The target is a nitrogenase protein from Methanosarcina, possibly a single domain of it, and the starting design is an antibody Fv that lies across its helices and a neighbouring loop. Every structure and binding outcome here is a prediction, with no measurement behind it.

Target sequence: MNEKIEEITALIQERCLWQFFSRSWDREENIEGIMTMTGKILNGEKINLVTPADKAFYSDAKNLAADIQNKMPWISELDKSGILELVEGVKKRLLHITVKKSRNCELNLPNY

Starting design: VH: EVTLKESGPALVKPTQTLTLTCTFSGFSLSKVLIAVGWIRQPPGKALEWLANISWNDDKDYNPSLKNRLTISKDTSKNQVVLTMTNMDPVDTATYYCARVYNGQVDVWGQGTMVTVSS VL: DIQMTQSPSSLSASVGDRVTITCLASEDLYGEVAWYQQKPGKAPKLLIYAANSLQSGVPSRFSGSGSGTDYTLTISSLQPEDFATYYCQQEFDYVLTFGGGTKVEIK

A model of the two together, with the target as the first chain:
Amino acid sequence: MNEKIEEITALIQERCLWQFFSRSWDREENIEGIMTMTGKILNGEKINLVTPADKAFYSDAKNLAADIQNKMPWISELDKSGILELVEGVKKRLLHITVKKSRNCELNLPNY
Amino acid sequence: EVTLKESGPALVKPTQTLTLTCTFSGFSLSKVLIAVGWIRQPPGKALEWLANISWNDDKDYNPSLKNRLTISKDTSKNQVVLTMTNMDPVDTATYYCARVYNGQVDVWGQGTMVTVSS
Amino acid sequence: DIQMTQSPSSLSASVGDRVTITCLASEDLYGEVAWYQQKPGKAPKLLIYAANSLQSGVPSRFSGSGSGTDYTLTISSLQPEDFATYYCQQEFDYVLTFGGGTKVEIK
């Protein structure tokens, strides 16, 4: 599980998903919303798009889910509870990423 | 190679039910965010999306037509079936089966012309 | 319902011209816009996805741009094979919507 969490976290950092690394007051809400929705998509749940925030999170969540599936064949081996554990681990890991890495994504959007 | 092929009647009478079958190959409906959908185009007119059936068995319909449409899949046969009730001459169109991935139509069938007339 | 207003509905252009086609949405699309080319008697072909990503095998003279409600397809130097009808398309709340189309004709 920890190795899988690190693999997804590295993908997110490589992609510089700006909503996760902004210094704005909504960074924690973005991590919570987008990762929760990503887990639901991977578990085959239909997302109810009620608010403008839901629609914004959906775009990032579906693209992240597609990337995980394409690059991480082990994702198909997890059951629903395994995916939820993975998502919670990634949320915690992202909240502990240093300000320096967040700042790099904010200042230089393409991060190779 | 990814392919989709439409099959069904070329001529339907008004009030009849249209049934179209899409047979696809080269991909699986088990991949996240994969769907098979139907899009139609009346002669000389714009594209109109009808319905999708997704990997997770979610079904989504054009809201203006949803009471006339039913979509289903048989993953063992690689087939998707569209049923459209109460056909009218204005429904005369080319009907396309298509793969929808992550909200975009990335592969199209060749289309089948359906004419609705007495 | 999301409305997609595609403009112009038709245009005439010469080989080598820069062509610009616009789609306006009634709501923010978050970059979830695709562009298609259709030649007479043929199925449409995906050109651009995610507003600005070029589909494999599509010539680099095609480009997409835009954000929010405003999206644009540009052909930097029109070629004879580019005379076709172009459609934008979006997804909103699992409903796919196509623009009305832009017919590009030879001048």

Residues are numbered sequentially along each chain, not by an antibody scheme. Binder residues are marked heavy or light, and unmarked residues belong to the target.

In CDR-H1, heavy K31 and V32 rest against Q69, and heavy L33 lies among I41, K62 and A66. CDR-H2 meets the loop, where heavy N56 hydrogen-bonds to the G44 backbone and heavy D60 forms a salt bridge with K46. In CDR-H3, heavy Y101 hydrogen-bonds to N70, and heavy N102 to K62 and N63. Light E27, Y30 and F92 gather around K55, light E32 pairs with K62, and light Y94 reaches K46, I47 and Y58. Each round mutates the template, meaning the best design so far.

Round 1 makes heavy K31→T, which according to the structural model leaves binding about the same. Threonine rests against Q69 as lysine did, although heavy N102 loses its packing against K62. In this design, the position appears to need neither length nor charge. The template is unchanged.

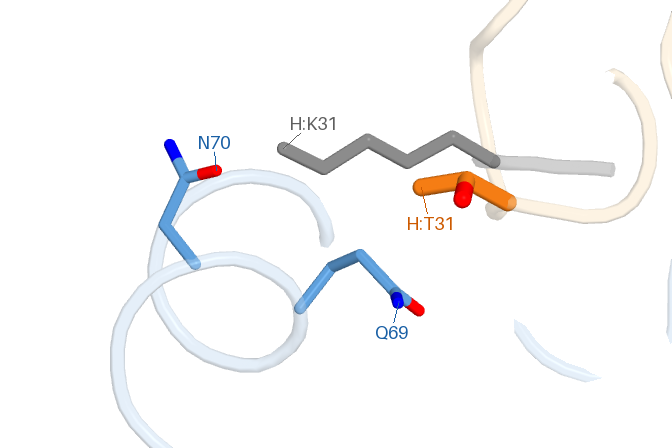
Heavy K31→T beside Q69 and N70, with the old side chain gray, the new one orange and target residues blue. Throughout, dashed lines are the polar contacts of just the one model drawn; a bond that most other predictions lack is treated as absent in the text.

Round 2 tries heavy Y101→R, and the predicted verdict is weaker binding. Tyrosine hydrogen-bonds to N70, whereas the arginine variant cannot be placed reliably. A flexible, charged side chain may be a poor substitute for a ring here. The mutation is dropped.

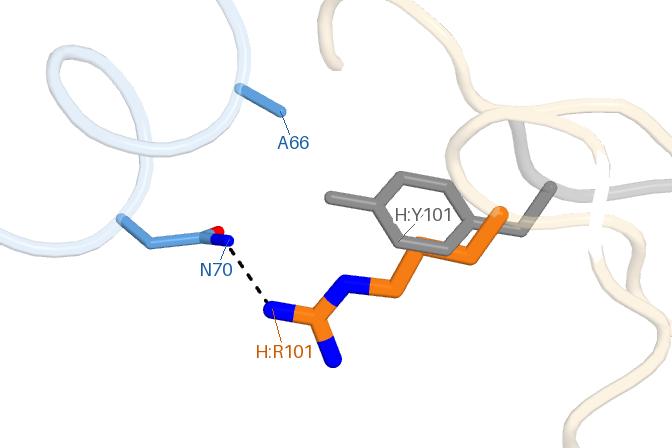
Heavy Y101→R near A66 and N70.

Round 3 combines heavy Y101→F/light F92→L, which seems to help modelled binding greatly. Heavy F101 gives up the hydrogen bond and packs against A66 and N70, while light L92 keeps the K55 contact and adds S59. Phenylalanine may suit the small nonpolar surface of A66, and leucine may fit the helix better than a rigid ring, but neither mutation can take the credit alone. This variant becomes the template.

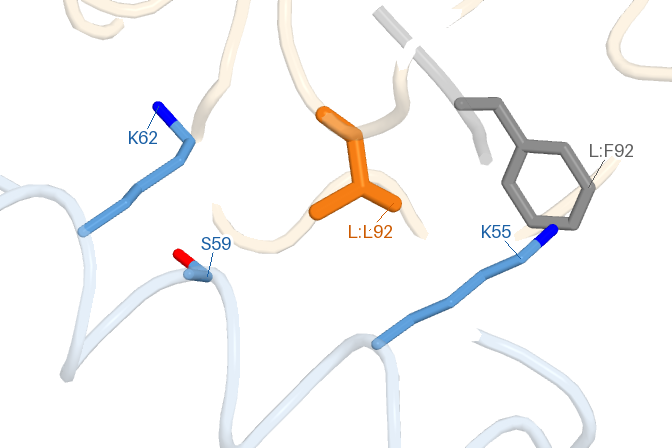
Light F92→L near K55, S59 and K62, with the old binder laid onto the new pose.

Round 4 brings heavy L33→A/heavy K59→Y, and the computed interface is likely far worse than the template's. Heavy L33 sits against I41, A65 and A66 in the template, while heavy K59 only grazes K46. The variant has no dependable pose. Shortening a hydrophobic anchor is a plausible cause, though the added tyrosine could also contribute. Neither mutation is kept.

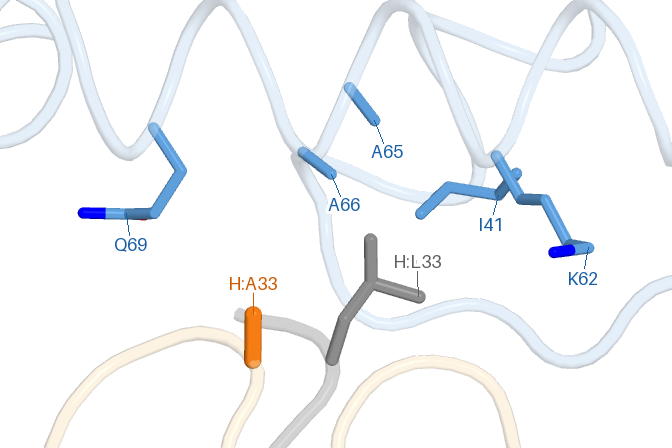
Heavy L33→A near I41, A65 and A66, with the variant laid onto the template's pose.

Round 5 tests heavy K31→N, and predicted affinity goes sharply down. In this template the lysine touches Q69 and hydrogen-bonds to N70; with asparagine, the binding position is uncertain. Threonine was tolerated in the starting design, so a simple need for lysine is doubtful, and the contacts do not explain so large a drop. The lysine stays.

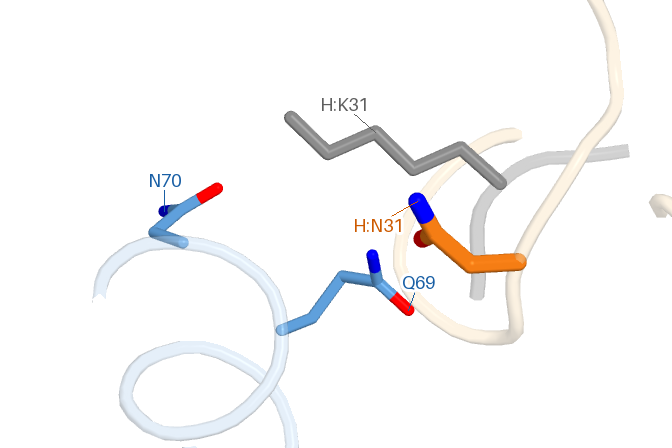
Heavy K31→N beside Q69 and N70, with the variant laid onto the template's pose.

Round 6 introduces heavy N102→S/light L92→F, and this binder is expected to bind far less tightly than the template. Serine keeps the backbone hydrogen bond and packing with K62, but loses the side-chain bonds to K62 and N63 and the contact with A66. The restored phenylalanine touches K55 without reaching S59. Nearby, light E27 loses its salt bridge to K55, and light E32 its bond to N63. The cost cannot be divided between the two mutations, and both are discarded.

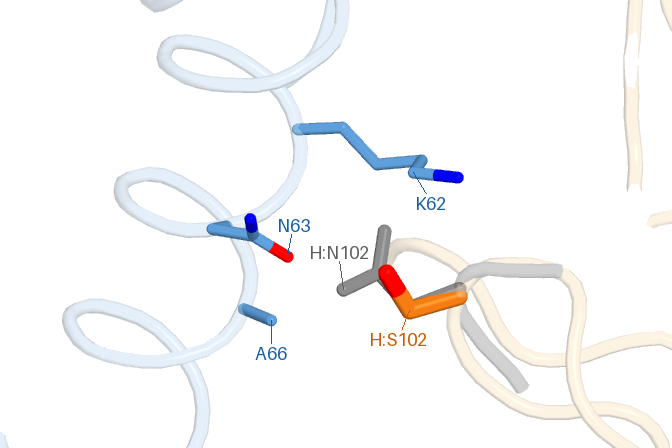
Heavy N102→S near K62, N63 and A66.

Round 7 makes light Y30→D, which the model predicts will greatly decrease binding. The tyrosine covers K55 and A56, and the aspartate variant finds no convincing placement. An acid beside a lysine can look attractive, but much of lysine is hydrocarbon, and this patch probably prefers a broad packing surface. The template stands.

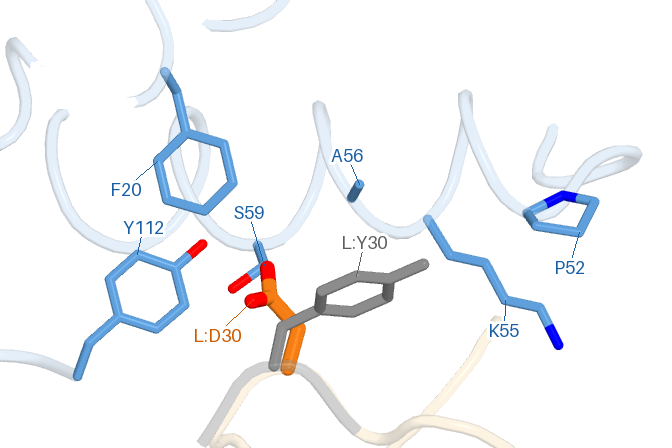
Light Y30→D near P52, K55, A56 and S59, with the variant laid onto the template's pose.

Round 8 pairs light L92→I/light Y94→I, and the computed verdict is much worse binding. Light I92 retains K55 but misses S59. Light Y94 packs against K46, L49 and Y58 and hydrogen-bonds to the I47 backbone, whereas isoleucine only brushes I47 and Y58. Heavy N56 also loses its bond to G44. Side chains that branch close to the backbone may lack the reach these sites need. The pair is set aside.

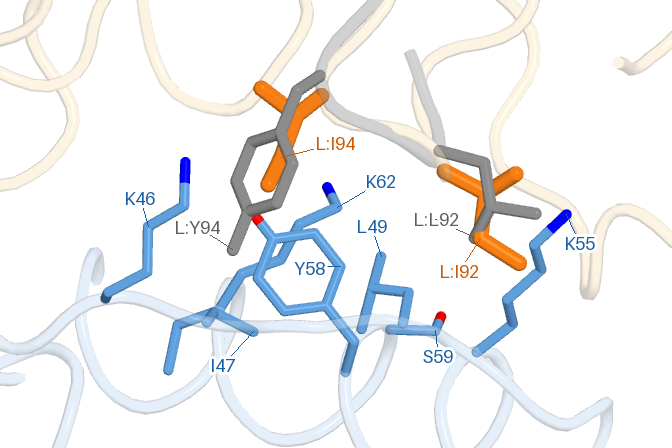
Light L92→I/light Y94→I among K46, I47, L49, K55, Y58 and S59.

Round 9 tries heavy L33→G/heavy F101→M, which seems to hurt predicted binding badly. In the template, both side chains meet A66, with leucine also touching I41 and A65, and phenylalanine N70. Glycine removes one side chain and methionine replaces a flat ring with a flexible chain. Lost packing is a reasonable guess, but the variant's pose is too uncertain to confirm it. The template is retained.

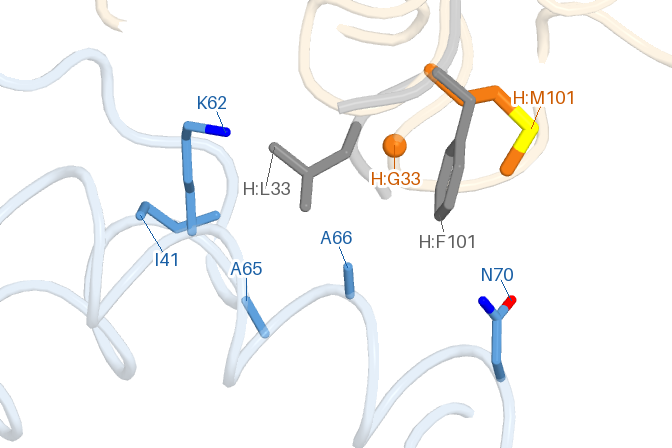
Heavy L33→G/heavy F101→M near I41, A65, A66 and N70, with the variant laid onto the template's pose.

Round 10 makes light L92→Q/light Y94→L, giving a modelled interface that is likely much poorer than the template's. Glutamine trades packing against K55 and S59 for a hydrogen bond to the K55 backbone. Light L94 still touches L49 and Y58 but loses K46 and the I47 bond, and the salt bridge from heavy D60 to K46 disappears. As in round 8, tyrosine's hold on the loop may matter, although its replacement is not isolated. Neither mutation carries forward.

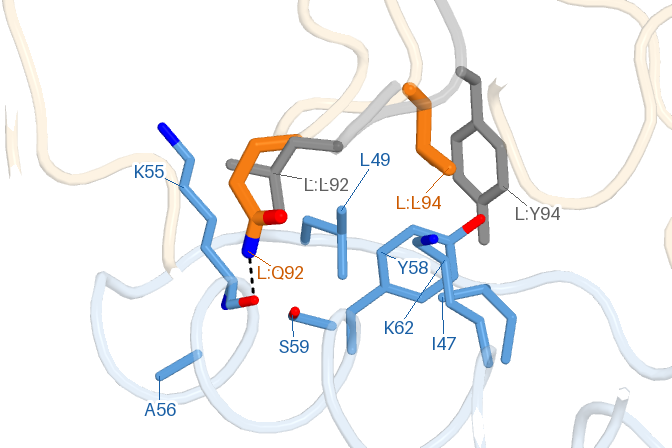
Light L92→Q/light Y94→L among I47, L49, K55, Y58 and S59.

Round 11 tests heavy W55→F/heavy N56→H, and expected affinity falls steeply. Tryptophan reaches I41, while the smaller phenylalanine makes no consistent target contact. Histidine stays against G44 but loses the hydrogen bond to its backbone, and light L92 slips off S59. Together the mutations probably loosen the grip of CDR-H2, and they are not kept.

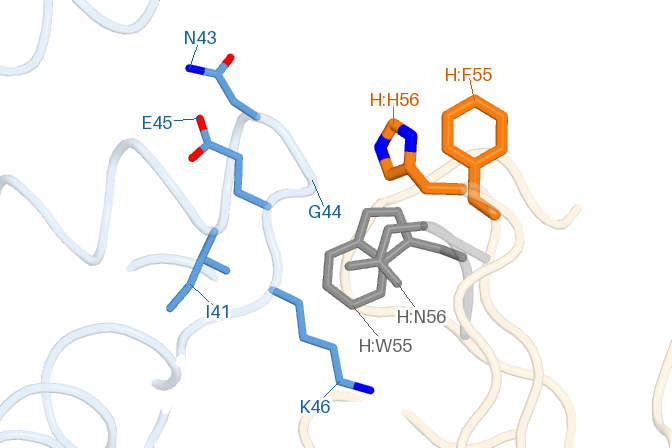
Heavy W55→F/heavy N56→H near I41, G44 and K46.

Round 12 introduces light E32→Q, and the binder is predicted to bind more tightly than the template. Glutamine gives up the salt bridge to K62 but hydrogen-bonds to it, keeps the bonds to S59 and N63, and adds one to the S59 backbone. An amide both donates and accepts hydrogen bonds, which may suit this polar cluster better than a carboxylate that only accepts. CDR-H1 shifts too: heavy V32 gains backbone bonds to Q69 and S76, while some packing against Q69 and A66 is lost. This variant becomes the template.

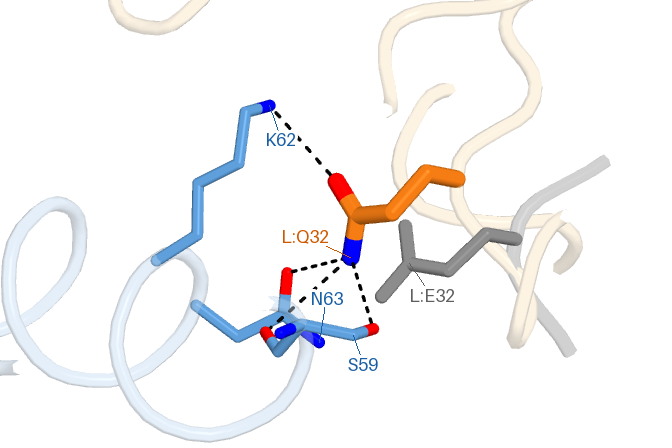
Light E32→Q beside S59, K62 and N63.

Round 13 makes heavy N102→V, which according to the model decreases binding. The bond from this residue's backbone to K62 survives, but valine loses asparagine's bond to the K62 backbone and its packing against K62 and A66. A branched, nonpolar side chain seems ill suited to this spot. Asparagine stays.

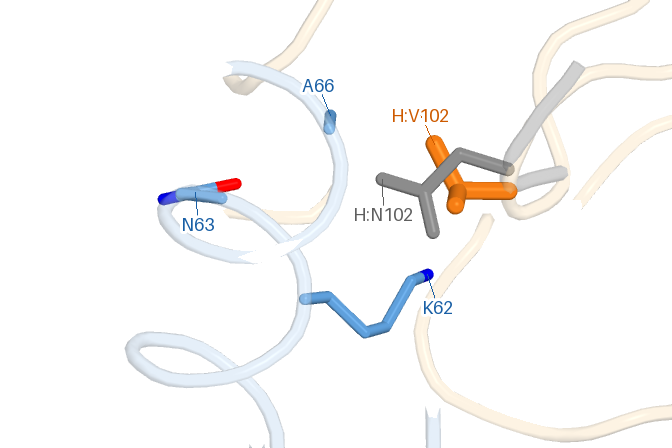
Heavy N102→V near K62, N63 and A66.

Round 14 combines heavy N56→S/heavy N102→S, and predicted binding holds about steady. Heavy S56 touches G44 instead of hydrogen-bonding to it, and heavy S102 keeps only its backbone bond to K62. Valine kept the same bond, so the contacts do not explain the difference; serine's small polar side chain may fit more easily, or the two mutations may offset each other. This also cautions against blaming serine alone for round 6. The template is unchanged.

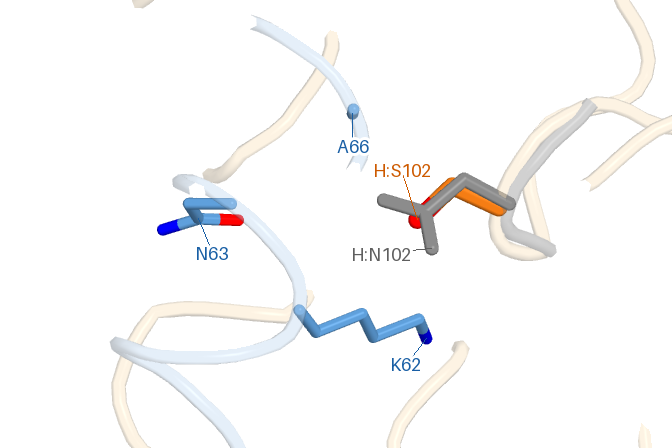
Heavy N102→S beside K62, N63 and A66.

Round 15 tries heavy N102→D/light Q32→E, which appears to harm computed binding severely. Both amides hydrogen-bond with K62 in the template, and the variant cannot be positioned with confidence. Undoing round 12 probably accounts for some of the loss, and two acids crowded around one lysine may also repel each other. The pair is dropped.

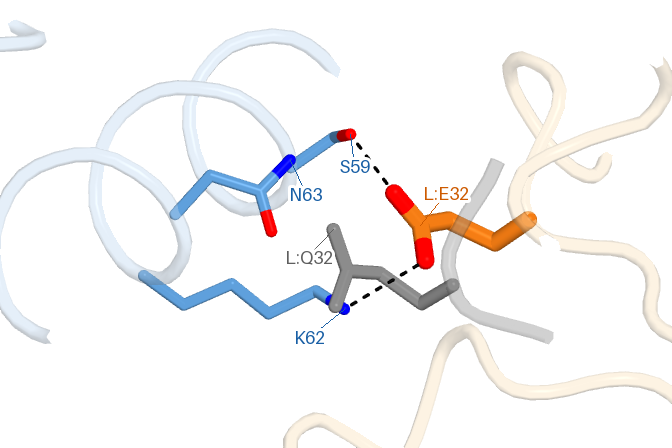
Light Q32→E beside S59, K62 and N63.

The best design overall is the round 12 template, carrying heavy Y101→F/light E32→Q/light F92→L. Its interface is modelled with confidence, and it is predicted to bind far better than the start.

Final design: VH: EVTLKESGPALVKPTQTLTLTCTFSGFSLSKVLIAVGWIRQPPGKALEWLANISWNDDKDYNPSLKNRLTISKDTSKNQVVLTMTNMDPVDTATYYCARVFNGQVDVWGQGTMVTVSS VL: DIQMTQSPSSLSASVGDRVTITCLASEDLYGQVAWYQQKPGKAPKLLIYAANSLQSGVPSRFSGSGSGTDYTLTISSLQPEDFATYYCQQELDYVLTFGGGTKVEIK

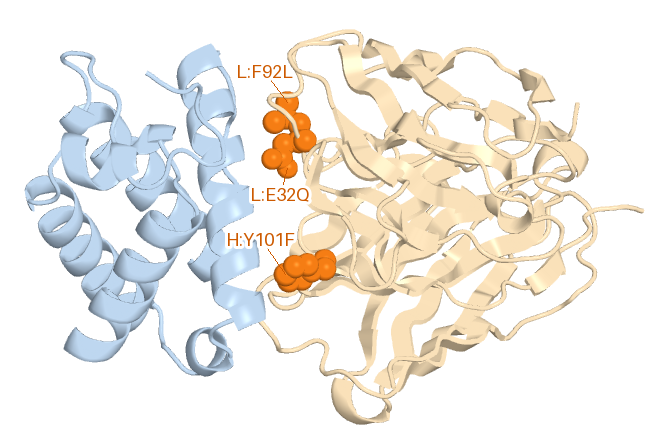
The final complex, with the target pale blue, the binder pale orange and the side chains that differ from the start as orange spheres.

Against this target, the predictions favor substantial nonpolar side chains over A65 and A66, namely leucine at heavy 33 and phenylalanine at heavy 101. Around S59, K62 and N63 they favor neutral hydrogen-bonding groups: glutamine at light 32 and asparagine, or possibly serine, at heavy 102. Salt bridges come from light E27 to K55, light E91 to K62 and heavy D60 to K46.

They also favor keeping light Y30 over K55 and A56, and light Y94, heavy W55 and a small polar residue at heavy 56 along the loop. Leucine is the preferred choice at light 92, though it is not among the final design's main contacts. The evidence for heavy 33, 55 and 56 and light 92 and 94 comes only from paired mutations, as does the preference for phenylalanine over tyrosine at heavy 101.

The predictions argue against trimming the large packing residues, against asparagine at heavy 31, arginine at heavy 101 or valine at heavy 102, and against crowding more acids around K62.